Mutating an antibody against an AraC/XylS-type helix-turn-helix protein

The target is an HTH araC/xylS-type domain-containing protein from Alphaproteobacteria, possibly just one domain of it: MVAYNFQAQFAPDVESGRKRQTIRRDGKRRHARPGEAVQLYTGMRTKGCRQLGTGICTTSTYCAIREDGITLGNHPKVNIAEFARADGFRDFDHMKQWFRETHGLPFTGRLIAWEPQSS

The starting antibody Fv, with heavy (H:) and light (L:) chains each numbered sequentially, is: VH: EVQLVESGAEVKKPGSSVKVSCMASGGSSTVTVYSWVRQAPGQGLEWMGGINSFIGYPNYAQKFQGRVTITADASTSTVYMELSSLRSEDTAVYYCARYSFLRKGGQYFLEMAVWGQGTTVTVSS VL: QSALTQPASLSGSPGQSITISCSGSSSDMGDDNEVSWYQQHPGKAPKLIIYDVSTRPSGVSDRLSGSKSGTTASLTISGLQAEDEADYYCSSMNIELIIVFGGGTKLTVL

Computed backbone of the complex, before any changes:
């Protein structure tokens, strides 16, 4: 079981099931593997902590966000506009700016996707 | 029950391309992950790649990188495999397989539990 | 050729037990790899018979069992019957769903 926190701006899309993926930095805690349950939250480590839903991981793969594009596993080409929208952004410029300000670019980590479960 | 129906047999010339379709029908399933697996006559199974059709991003076996393109149309529950620069050794049956969540206790496993009937592709001059 | 090594053929008599081996490198058959087995009758698509080393999907006979020690997996079929005559493939899958297959074993029931 792995828990993921979402900023308030992404919470409605996660709760509705429109956003079924997240891009996270590799760190000391391991990420979900395919078949593993995921717990989705907003406001973690605050009094406003709320569960947005649950899912079962379907995808866990390398992801890099660069100024000039996106690398996703061994995919030869990524539709960056569609990828950005799937992750909850208007377009790649919006996604790129958010990642630049929040984490810095290039950003490397892992794409985690899940199939939502009914709450 | 989910069923996978693949497109019909193909006869192709060397140097051309083939595109095989695989449509899911019947049943209800929330899993959108597929694989393509081929089998040359008298030979074993060979994984070519897969795709999560909801997010649209394929993953390929190294041997086929650069020649194979796997795509999906989630609105029609169809996945496609296109193999280019065909040669005689590409003569094979091409299977699609759809992943299912199989439950063991409180845990799920993502497994290729549903297979299409296979599409025979013959490459000859 | 194949990343996973299986014997090319095996035979057994009705009622006997037979074990098919499947060996690979630590990168293909290590602790982080998921091992599955498939049965294929002539002219048919493969059928998943074992996943996660030893677990049978619903509807698969309890005469089929799987195990793994180190980088070698084994499929055992007890009480051999005519319908067990088929090709058998092992596979491994990593976290990114990259799959490799064994070369296959033709099982003959005599």
């Amino acid at each position: 079981m792995v828990a993921y926190n979402f900023q308030a701006q992404f919470a409605p899309d996660v709760e509705s099931g429109r956003k079924r993926q997240t891009i996270r930095r590799d760190g000391k805690r391991r990420h979900a593997r395919p078949g593993e349950a995921v717990q989705l939250y907003t406001g973690m480590r605050t009094k406003g902590c709320r569960q947005l839903g649950t899912g079962i991981c379907t995808t866990s793969t390398y992801c890099a966000i660069r100024e000039d594009g996106i690398t996703l596993g061994n995919h030869p080409k990524v539709n960056i506009a569609e990828f950005a929208r799937a992750d909850g952004f208007r377009d790649f410029d919006h996604m790129k700016q958010w990642f630049r300000e929040t984490h810095g670019l290039p950003f490397t980590g892992r794409l985690i996707a899940w199939e939502p479960q009914s709450s | 029950e989910v069923q996978l129906v693949e497109s019909g047999a193909e006869v192709k010339k060397p140097g051309s391309s083939v595109k095989v379709s695989c449509m899911a029908s019947g049943g209800s399933s929330t899993v959108t992950v597929y694989s393509w697996v081929r089998q040359a006559p008298g030979q074993g199974l060979e994984w070519m790649g897969g795709i999560n059709s909801f997010i649209g991003y394929p993953n390929y076996a190294q041997k086929f990188q650069g020649r194979v393109t796997i795509t999906a149309d989630a609105s029609t529950s169809t996945v496609y495999m296109e193999l280019s620069s065909l040669r005689s050794e590409d003569t094979a049956v091409y299977y699609c397989a759809r992943y299912s969540f199989l439950r063991k206790g409180g845990q799920y496993f993502l497994e290729m539990a549903v297979w299409g009937q296979g599409t025979t592709v013959t490459v000859s001059s | 050729q194949s990343a996973l090594t299986q014997p090319a053929s095996l035979s057994g008599s009705p009622g006997q037990s037979i074990t098919i081996s499947c060996s690979g490198s630590s990168s293909d058959m290590g602790d982080d790899n998921e091992v599955s087995w498939y049965q294929q009758h002539p002219g048919k698509a493969p059928k998943l018979i074992i996943y996660d080393v030893s677990t049978r999907p619903s509807g698969v006979s309890d005469r089929l069992s799987g195990s793994k020690s180190g980088t070698t997996a084994s499929l055992t079929i007890s009480g051999l019957q005519a319908e067990d005559e088929a090709d058998y493939y092992c596979s491994s899958m990593n976290i990114e769903l990259i799959i490799v297959f064994g070369g296959g074993t033709k099982l003959t029931v005599l």

All structures and binding effects here are computer predictions, not measurements.

1. Is H:p.Tyr57Ala a predicted improvement or a regression in binding, compared with the starting design? Prediction: a regression. H:Tyr57, in CDR-H2, rests against target Leu72, His75 and Phe83, and with alanine there the antibody can no longer be placed reliably on the target. A methyl group presumably cannot cover the largely hydrophobic patch that the ring covers. The starting sequence remains the working design.

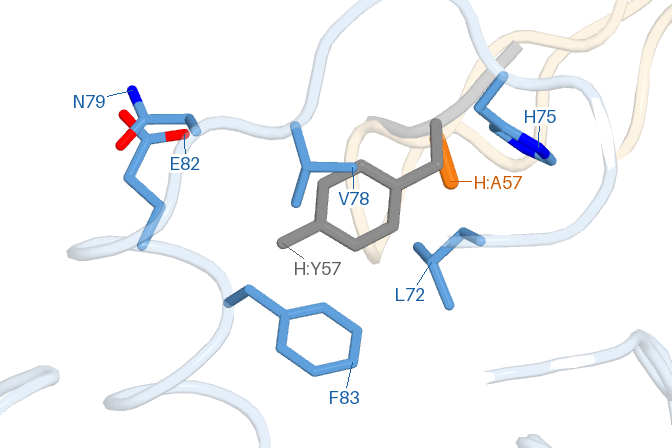
H:p.Tyr57Ala near target Leu72, His75 and Phe83, with the old side chain in gray, the new one in orange and target residues in blue. Throughout, dashed lines are the polar contacts of just the one model drawn; a bond that most other predictions lack is treated as absent in the text.

2. What would you expect H:p.Thr30Ser to do to the strength of binding, if anything? Prediction: probably weaken it. H:Thr30, in CDR-H1, lies against Glu115 on a target strand, whereas the mutant yields no trustworthy model of the complex. Serine keeps the hydroxyl but lacks the methyl group, which may help with packing or with holding the loop in shape. Threonine stays.

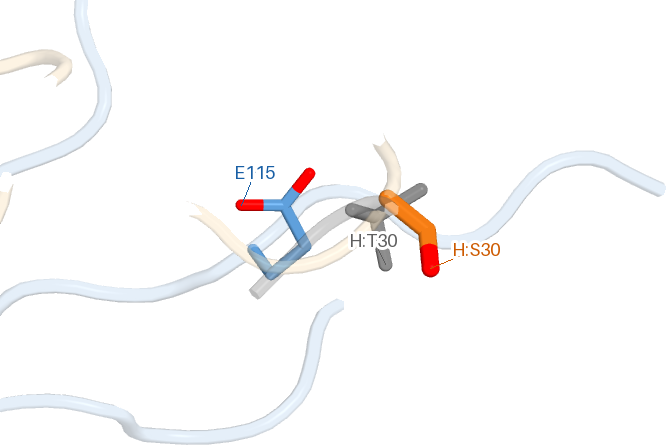
H:p.Thr30Ser beside target Glu115.

3. Is H:p.Gly56Ser likely to harm binding? Prediction: yes, likely harmful. H:Gly56, in CDR-H2, has no lasting contact with the target, yet the serine mutant's position on the target is uncertain. The contacts do not explain this result, and the mutation is dropped.

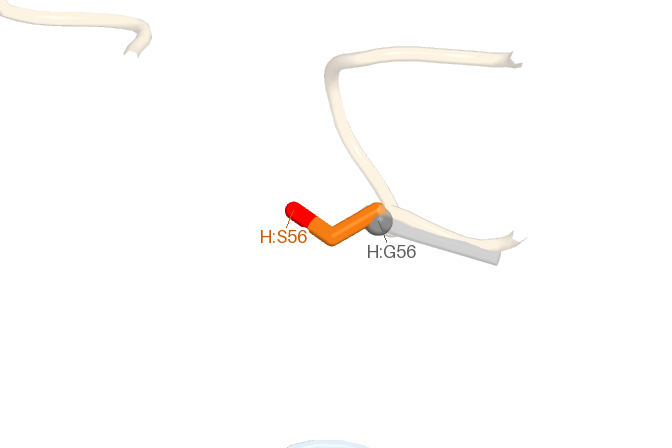
H:p.Gly56Ser, with no target residue close enough to be drawn.

4. Suppose we introduce L:p.Glu34Tyr: what happens to predicted binding? Prediction: it increases. L:Glu34, in CDR-L1, makes no consistent contact. Tyrosine reaches a target loop, where it hydrogen-bonds to Arg33 and to the backbone of Pro34, although L:Ile95 loses its packing against target Ser60. An acid might seem the natural partner for arginine, but a long, rigid side chain with a polar tip appears better placed here. This mutant becomes the working design.

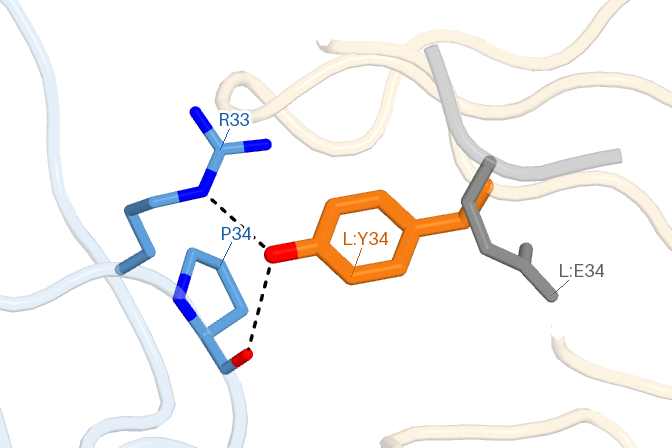
L:p.Glu34Tyr beside target Arg33 and Pro34.

5. In modelled binding, does H:p.Tyr57Phe improve on the working design or fall behind it? Prediction: neither; it performs on par. In the current model, H:Tyr57 hydrogen-bonds to target Gln21 and packs against Leu72, His75, Phe83 and Leu111. Phenylalanine gives up that bond, keeps Leu72 and Leu111, and trades His75 and Phe83 for Thr59 and Thr61. Taken with the alanine mutant, this suggests that the ring matters more than its hydroxyl. With nothing gained, tyrosine is retained.

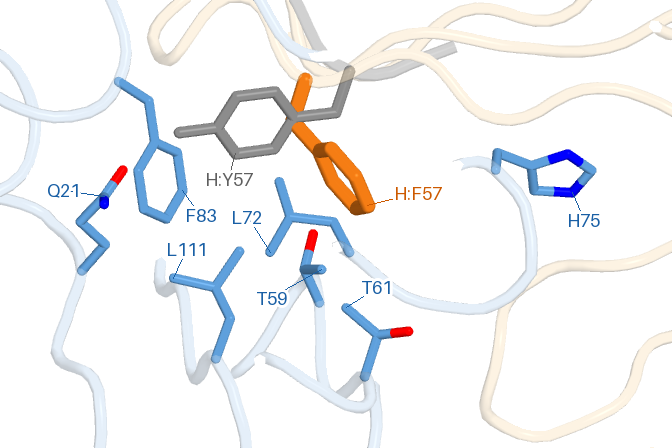
H:p.Tyr57Phe among target Gln21, Thr59, Thr61, Leu72, His75, Phe83 and Leu111.

6. What effect, if any, would you expect H:p.Phe54Trp to have on binding? Prediction: probably none. H:Phe54, in CDR-H2, leans on Arg20 in a target loop, and tryptophan does the same. Aromatic rings generally sit well against arginine, and the larger one finds no additional partner, so either seems adequate. The working design keeps phenylalanine.

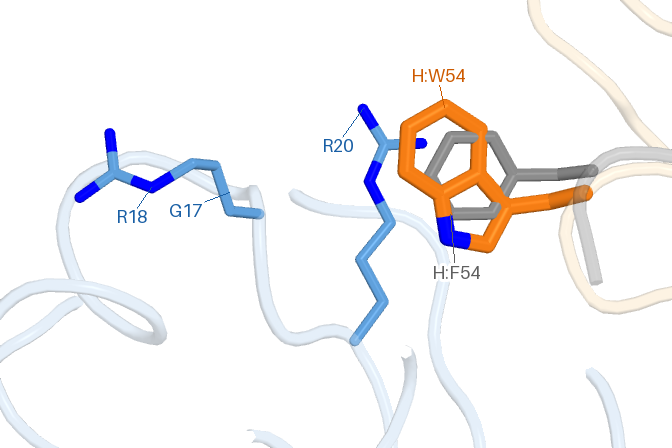
H:p.Phe54Trp near target Gly17, Arg18 and Arg20.

7. Would you expect L:p.Leu97Gln to hurt binding? Prediction: yes, it likely does. L:Leu97, in CDR-L3, packs against target Pro34. Glutamine keeps that contact and adds a hydrogen bond to the backbone of target Thr58, but L:Tyr34 loses its bond to target Arg33. A nonpolar side chain may suit the proline ring better and leave the neighboring tyrosine undisturbed. A new hydrogen bond has to be weighed against what it costs nearby, and here leucine stays.

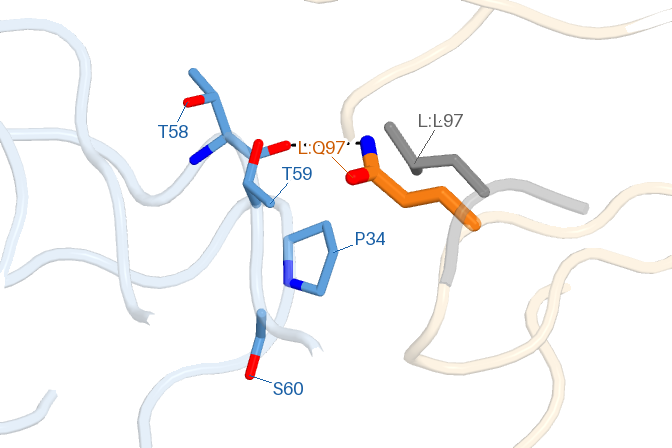
L:p.Leu97Gln near target Pro34, Thr58, Thr59 and Ser60.

8. If we introduce L:p.Asp32Trp, what happens to binding in the model? Prediction: it decreases. L:Asp32, in CDR-L1, holds target Arg33 through a salt bridge and a backbone hydrogen bond. With tryptophan, no dependable binding arrangement emerges. The mutation removes a charge and adds a bulky ring at once, so this mutant alone cannot separate the causes, though crowding beside the arginine is plausible. It is not carried forward.

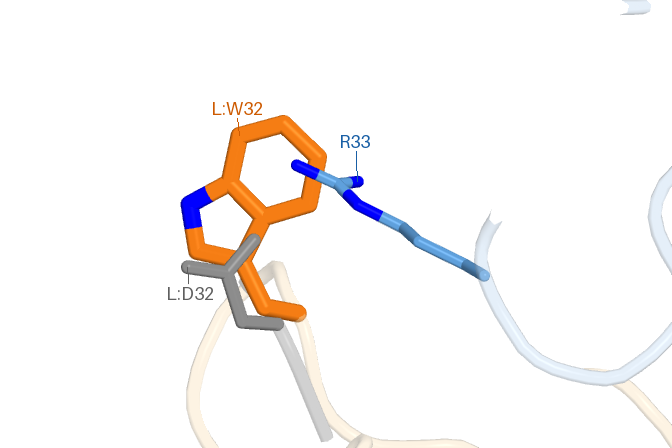
L:p.Asp32Trp beside target Arg33.

9. For predicted binding, is H:p.Phe101Tyr a step forward or a step back? Prediction: a large step back. H:Phe101, in CDR-H3, sits against Ile56, Thr58 and Glu115 on the target's strands, and the tyrosine mutant cannot be positioned with confidence. The only addition is a hydroxyl at the tip of the ring, which may find no room or may be buried without a partner. The swap between these residues, harmless in the other direction at H:57, is thus predicted to be costly here. Phenylalanine remains.

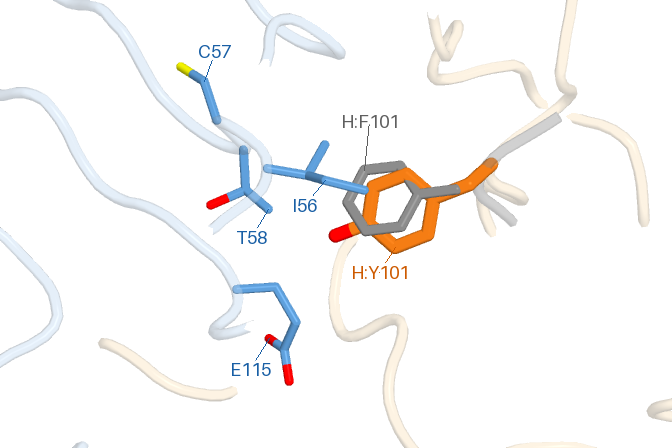
H:p.Phe101Tyr among target Ile56, Cys57, Thr58 and Glu115.

10. How would you expect H:p.Val33Thr to affect the strength of binding, if at all? Prediction: probably weaken it greatly. H:Val33, in CDR-H1, only grazes target Thr58, yet the threonine mutant gives no reliable complex. So light a contact hardly accounts for so large an effect. Threonine has nearly the shape of valine with a hydroxyl in place of a methyl, so one inference is that this spot needs to be nonpolar, perhaps to support the surrounding loops. Valine is kept.

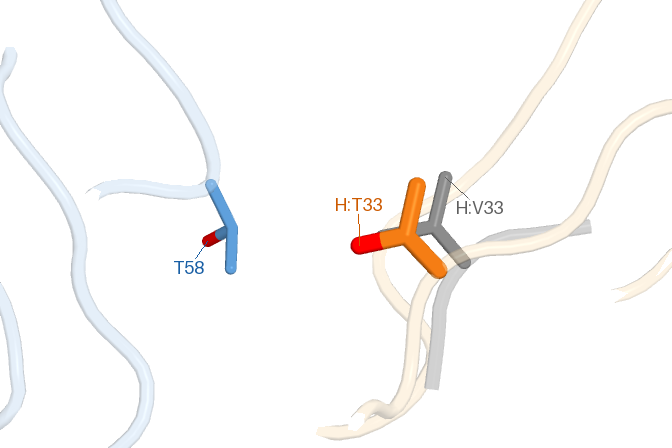
H:p.Val33Thr beside target Thr58.

11. Is H:p.Pro58Thr likely to be detrimental to binding? Prediction: no, likely very beneficial. H:Pro58, in CDR-H2, packs against His75 in a target loop and hydrogen-bonds to it through the backbone. Threonine preserves both interactions and adds a side-chain hydrogen bond to the same histidine. The neighbors shift too: H:Ile55 gains packing against target Ala113, and H:Tyr57 exchanges target Phe83 and Leu111 for Thr59 and Thr61. Meanwhile, framework residue H:Gln65 loses its bond to the backbone of target Asn74. The gain may come both from the new hydroxyl and from a loop that can resettle without proline's rigid ring. This mutant is the new working design.

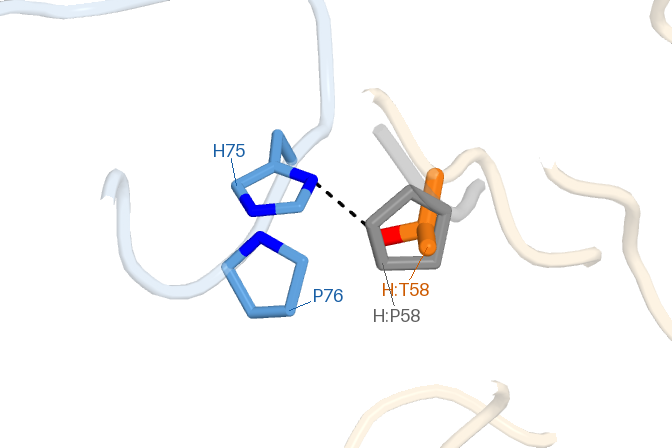
H:p.Pro58Thr beside target His75 and Pro76.

12. Say we introduce L:p.Ile98Gln: what becomes of predicted binding? Prediction: it stays put. L:Ile98, in CDR-L3, just brushes Asn74 in a target loop, and glutamine does no more. H:Gln65 recovers its hydrogen bond to the backbone of that asparagine, without apparent benefit. This position seems too peripheral for its polarity to count for much, and isoleucine stays.

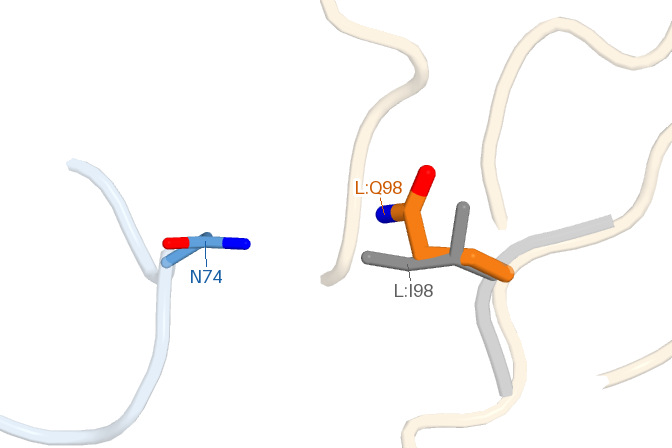
L:p.Ile98Gln beside target Asn74.

13. Is L:p.Ile98Val a computed gain or loss in binding relative to the working design? Prediction: neither; the two are about level. Valine is one carbon shorter and loses even the faint touch that isoleucine has on target Asn74. Since both a polar and a smaller replacement are tolerated, that contact probably contributes little. The working design is unchanged.

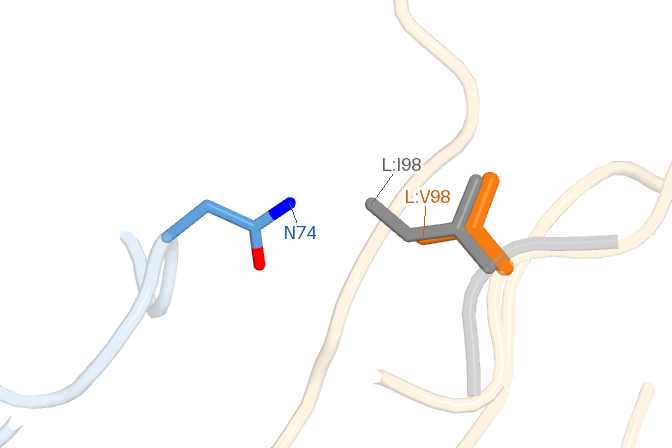
L:p.Ile98Val near target Asn74.

14. What do you expect L:p.Asp32Ser to do to binding, if anything? Prediction: probably nothing. Serine gives up the salt bridge between L:Asp32 and target Arg33 but maintains the backbone hydrogen bond. The charge therefore looks dispensable, as it often is where a salt bridge is open to water. This also points to bulk as the likelier problem with tryptophan, although that mutant was made in an earlier working design. Aspartate is retained.

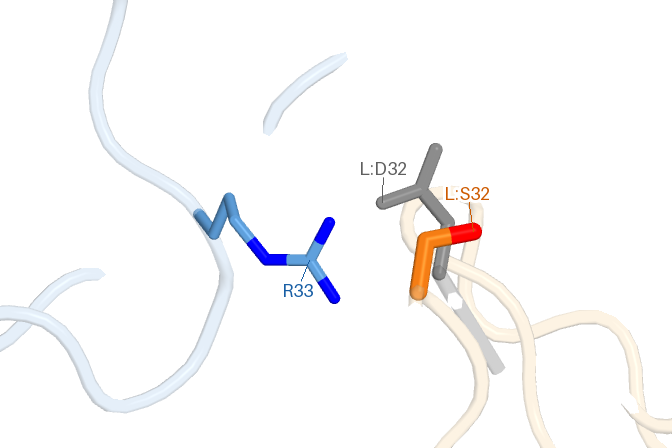
L:p.Asp32Ser beside target Arg33.

15. Is H:p.Gly56Asn likely to impair binding? Prediction: no, likely beneficial. H:Gly56 now lightly touches target His75. Asparagine keeps that touch and also grazes Glu82 on a target helix, though such faint contacts hardly explain the gain. Asparagine adopts glycine-like backbone turns more readily than serine does, which could be why the two fare differently. However, serine was tried before L:p.Glu34Tyr and the nearby H:p.Pro58Thr were in place, so the comparison is not clean. The mutation joins the working design.

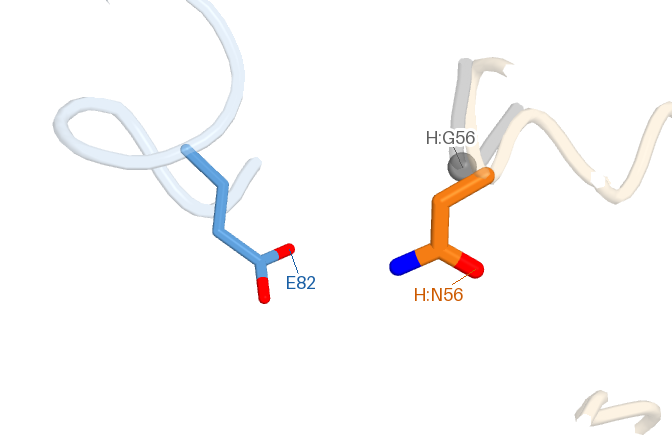
H:p.Gly56Asn near target Glu82.

16. Suppose H:p.Ile55Pro is introduced: what happens to modelled binding? Prediction: it decreases sharply. H:Ile55, in CDR-H2, packs against Thr59 and Ala113 on the target's strands, while proline reaches only Ala113. Farther away, H:Leu110 loses its packing against target Thr58, and L:Tyr34 its hydrogen bond to target Arg33. Proline is shorter and constrains the backbone, and losses in both chains suggest that it changes how the whole antibody is seated. Isoleucine remains.

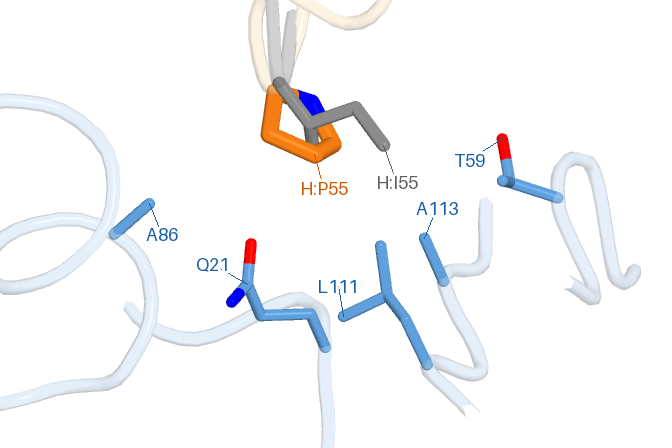
H:p.Ile55Pro among target Gln21, Thr59, Ala86, Leu111 and Ala113.

17. In predicted binding, is L:p.Glu96Asp an improvement or a regression? Prediction: a regression. L:Glu96, in CDR-L3, forms a salt bridge with target Arg110 and both hydrogen-bonds to and packs against target Thr61. Aspartate preserves the salt bridge and the hydrogen bond but loses the packing. Glutamate's extra methylene probably lets it lie along the threonine while reaching the arginine, so matching the charge is not enough. Glutamate stays.

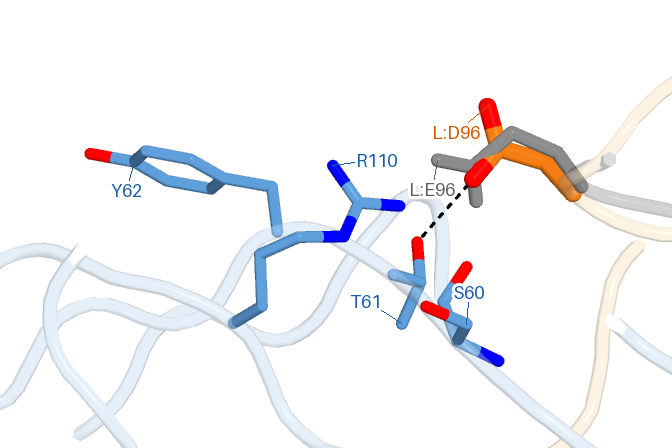
L:p.Glu96Asp near target Ser60, Thr61, Tyr62 and Arg110.

The best design overall carries L:p.Glu34Tyr + H:p.Pro58Thr + H:p.Gly56Asn. It is predicted to bind far better than the starting antibody, and its interface is modelled with confidence. Its sequence is: VH: EVQLVESGAEVKKPGSSVKVSCMASGGSSTVTVYSWVRQAPGQGLEWMGGINSFINYTNYAQKFQGRVTITADASTSTVYMELSSLRSEDTAVYYCARYSFLRKGGQYFLEMAVWGQGTTVTVSS VL: QSALTQPASLSGSPGQSITISCSGSSSDMGDDNYVSWYQQHPGKAPKLIIYDVSTRPSGVSDRLSGSKSGTTASLTISGLQAEDEADYYCSSMNIELIIVFGGGTKLTVL

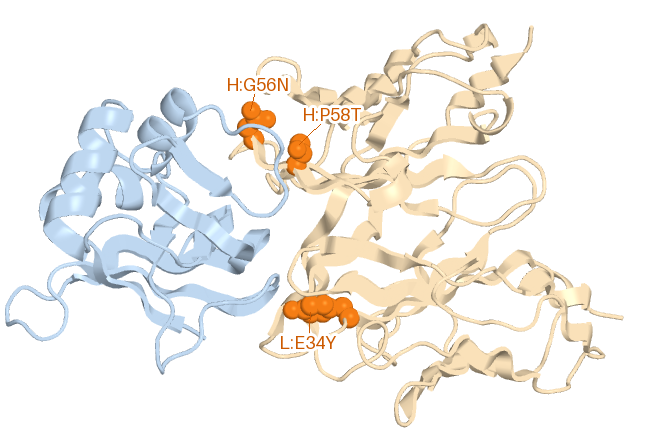
The whole final complex, with the target in pale blue, the antibody in pale orange and the side chains that differ from the start as orange spheres.

What does this target want from a binder? On its strands, the predictions favor mostly nonpolar cover: phenylalanine at H:101 against target Ile56 and Glu115, valine at H:33 against Thr58, isoleucine at H:55 against Thr59 and Ala113, and an aromatic ring at H:57 over Leu72. Polar partners complete this surface, with threonine at H:30 for target Glu115 and full-length glutamate at L:96 for Thr61 and Arg110. H:Asn52 also hydrogen-bonds to target Thr58 and Thr59, though it was never varied.

At the target's loops, the predictions favor threonine at H:58 for His75, with asparagine close by at H:56, and tyrosine at L:34 and leucine at L:97 around Arg33 and Pro34. There is more freedom at L:32, where either small polar residue serves, at H:54, where either ring suits target Arg20, and at the peripheral L:98.

The predictions argue against adding polarity at H:33, H:101 or L:97, trimming the side chain at H:30, H:57 or L:96, and placing a bulky ring at L:32 or proline at H:55. Serine at H:56 is also disfavored, at least in the starting design.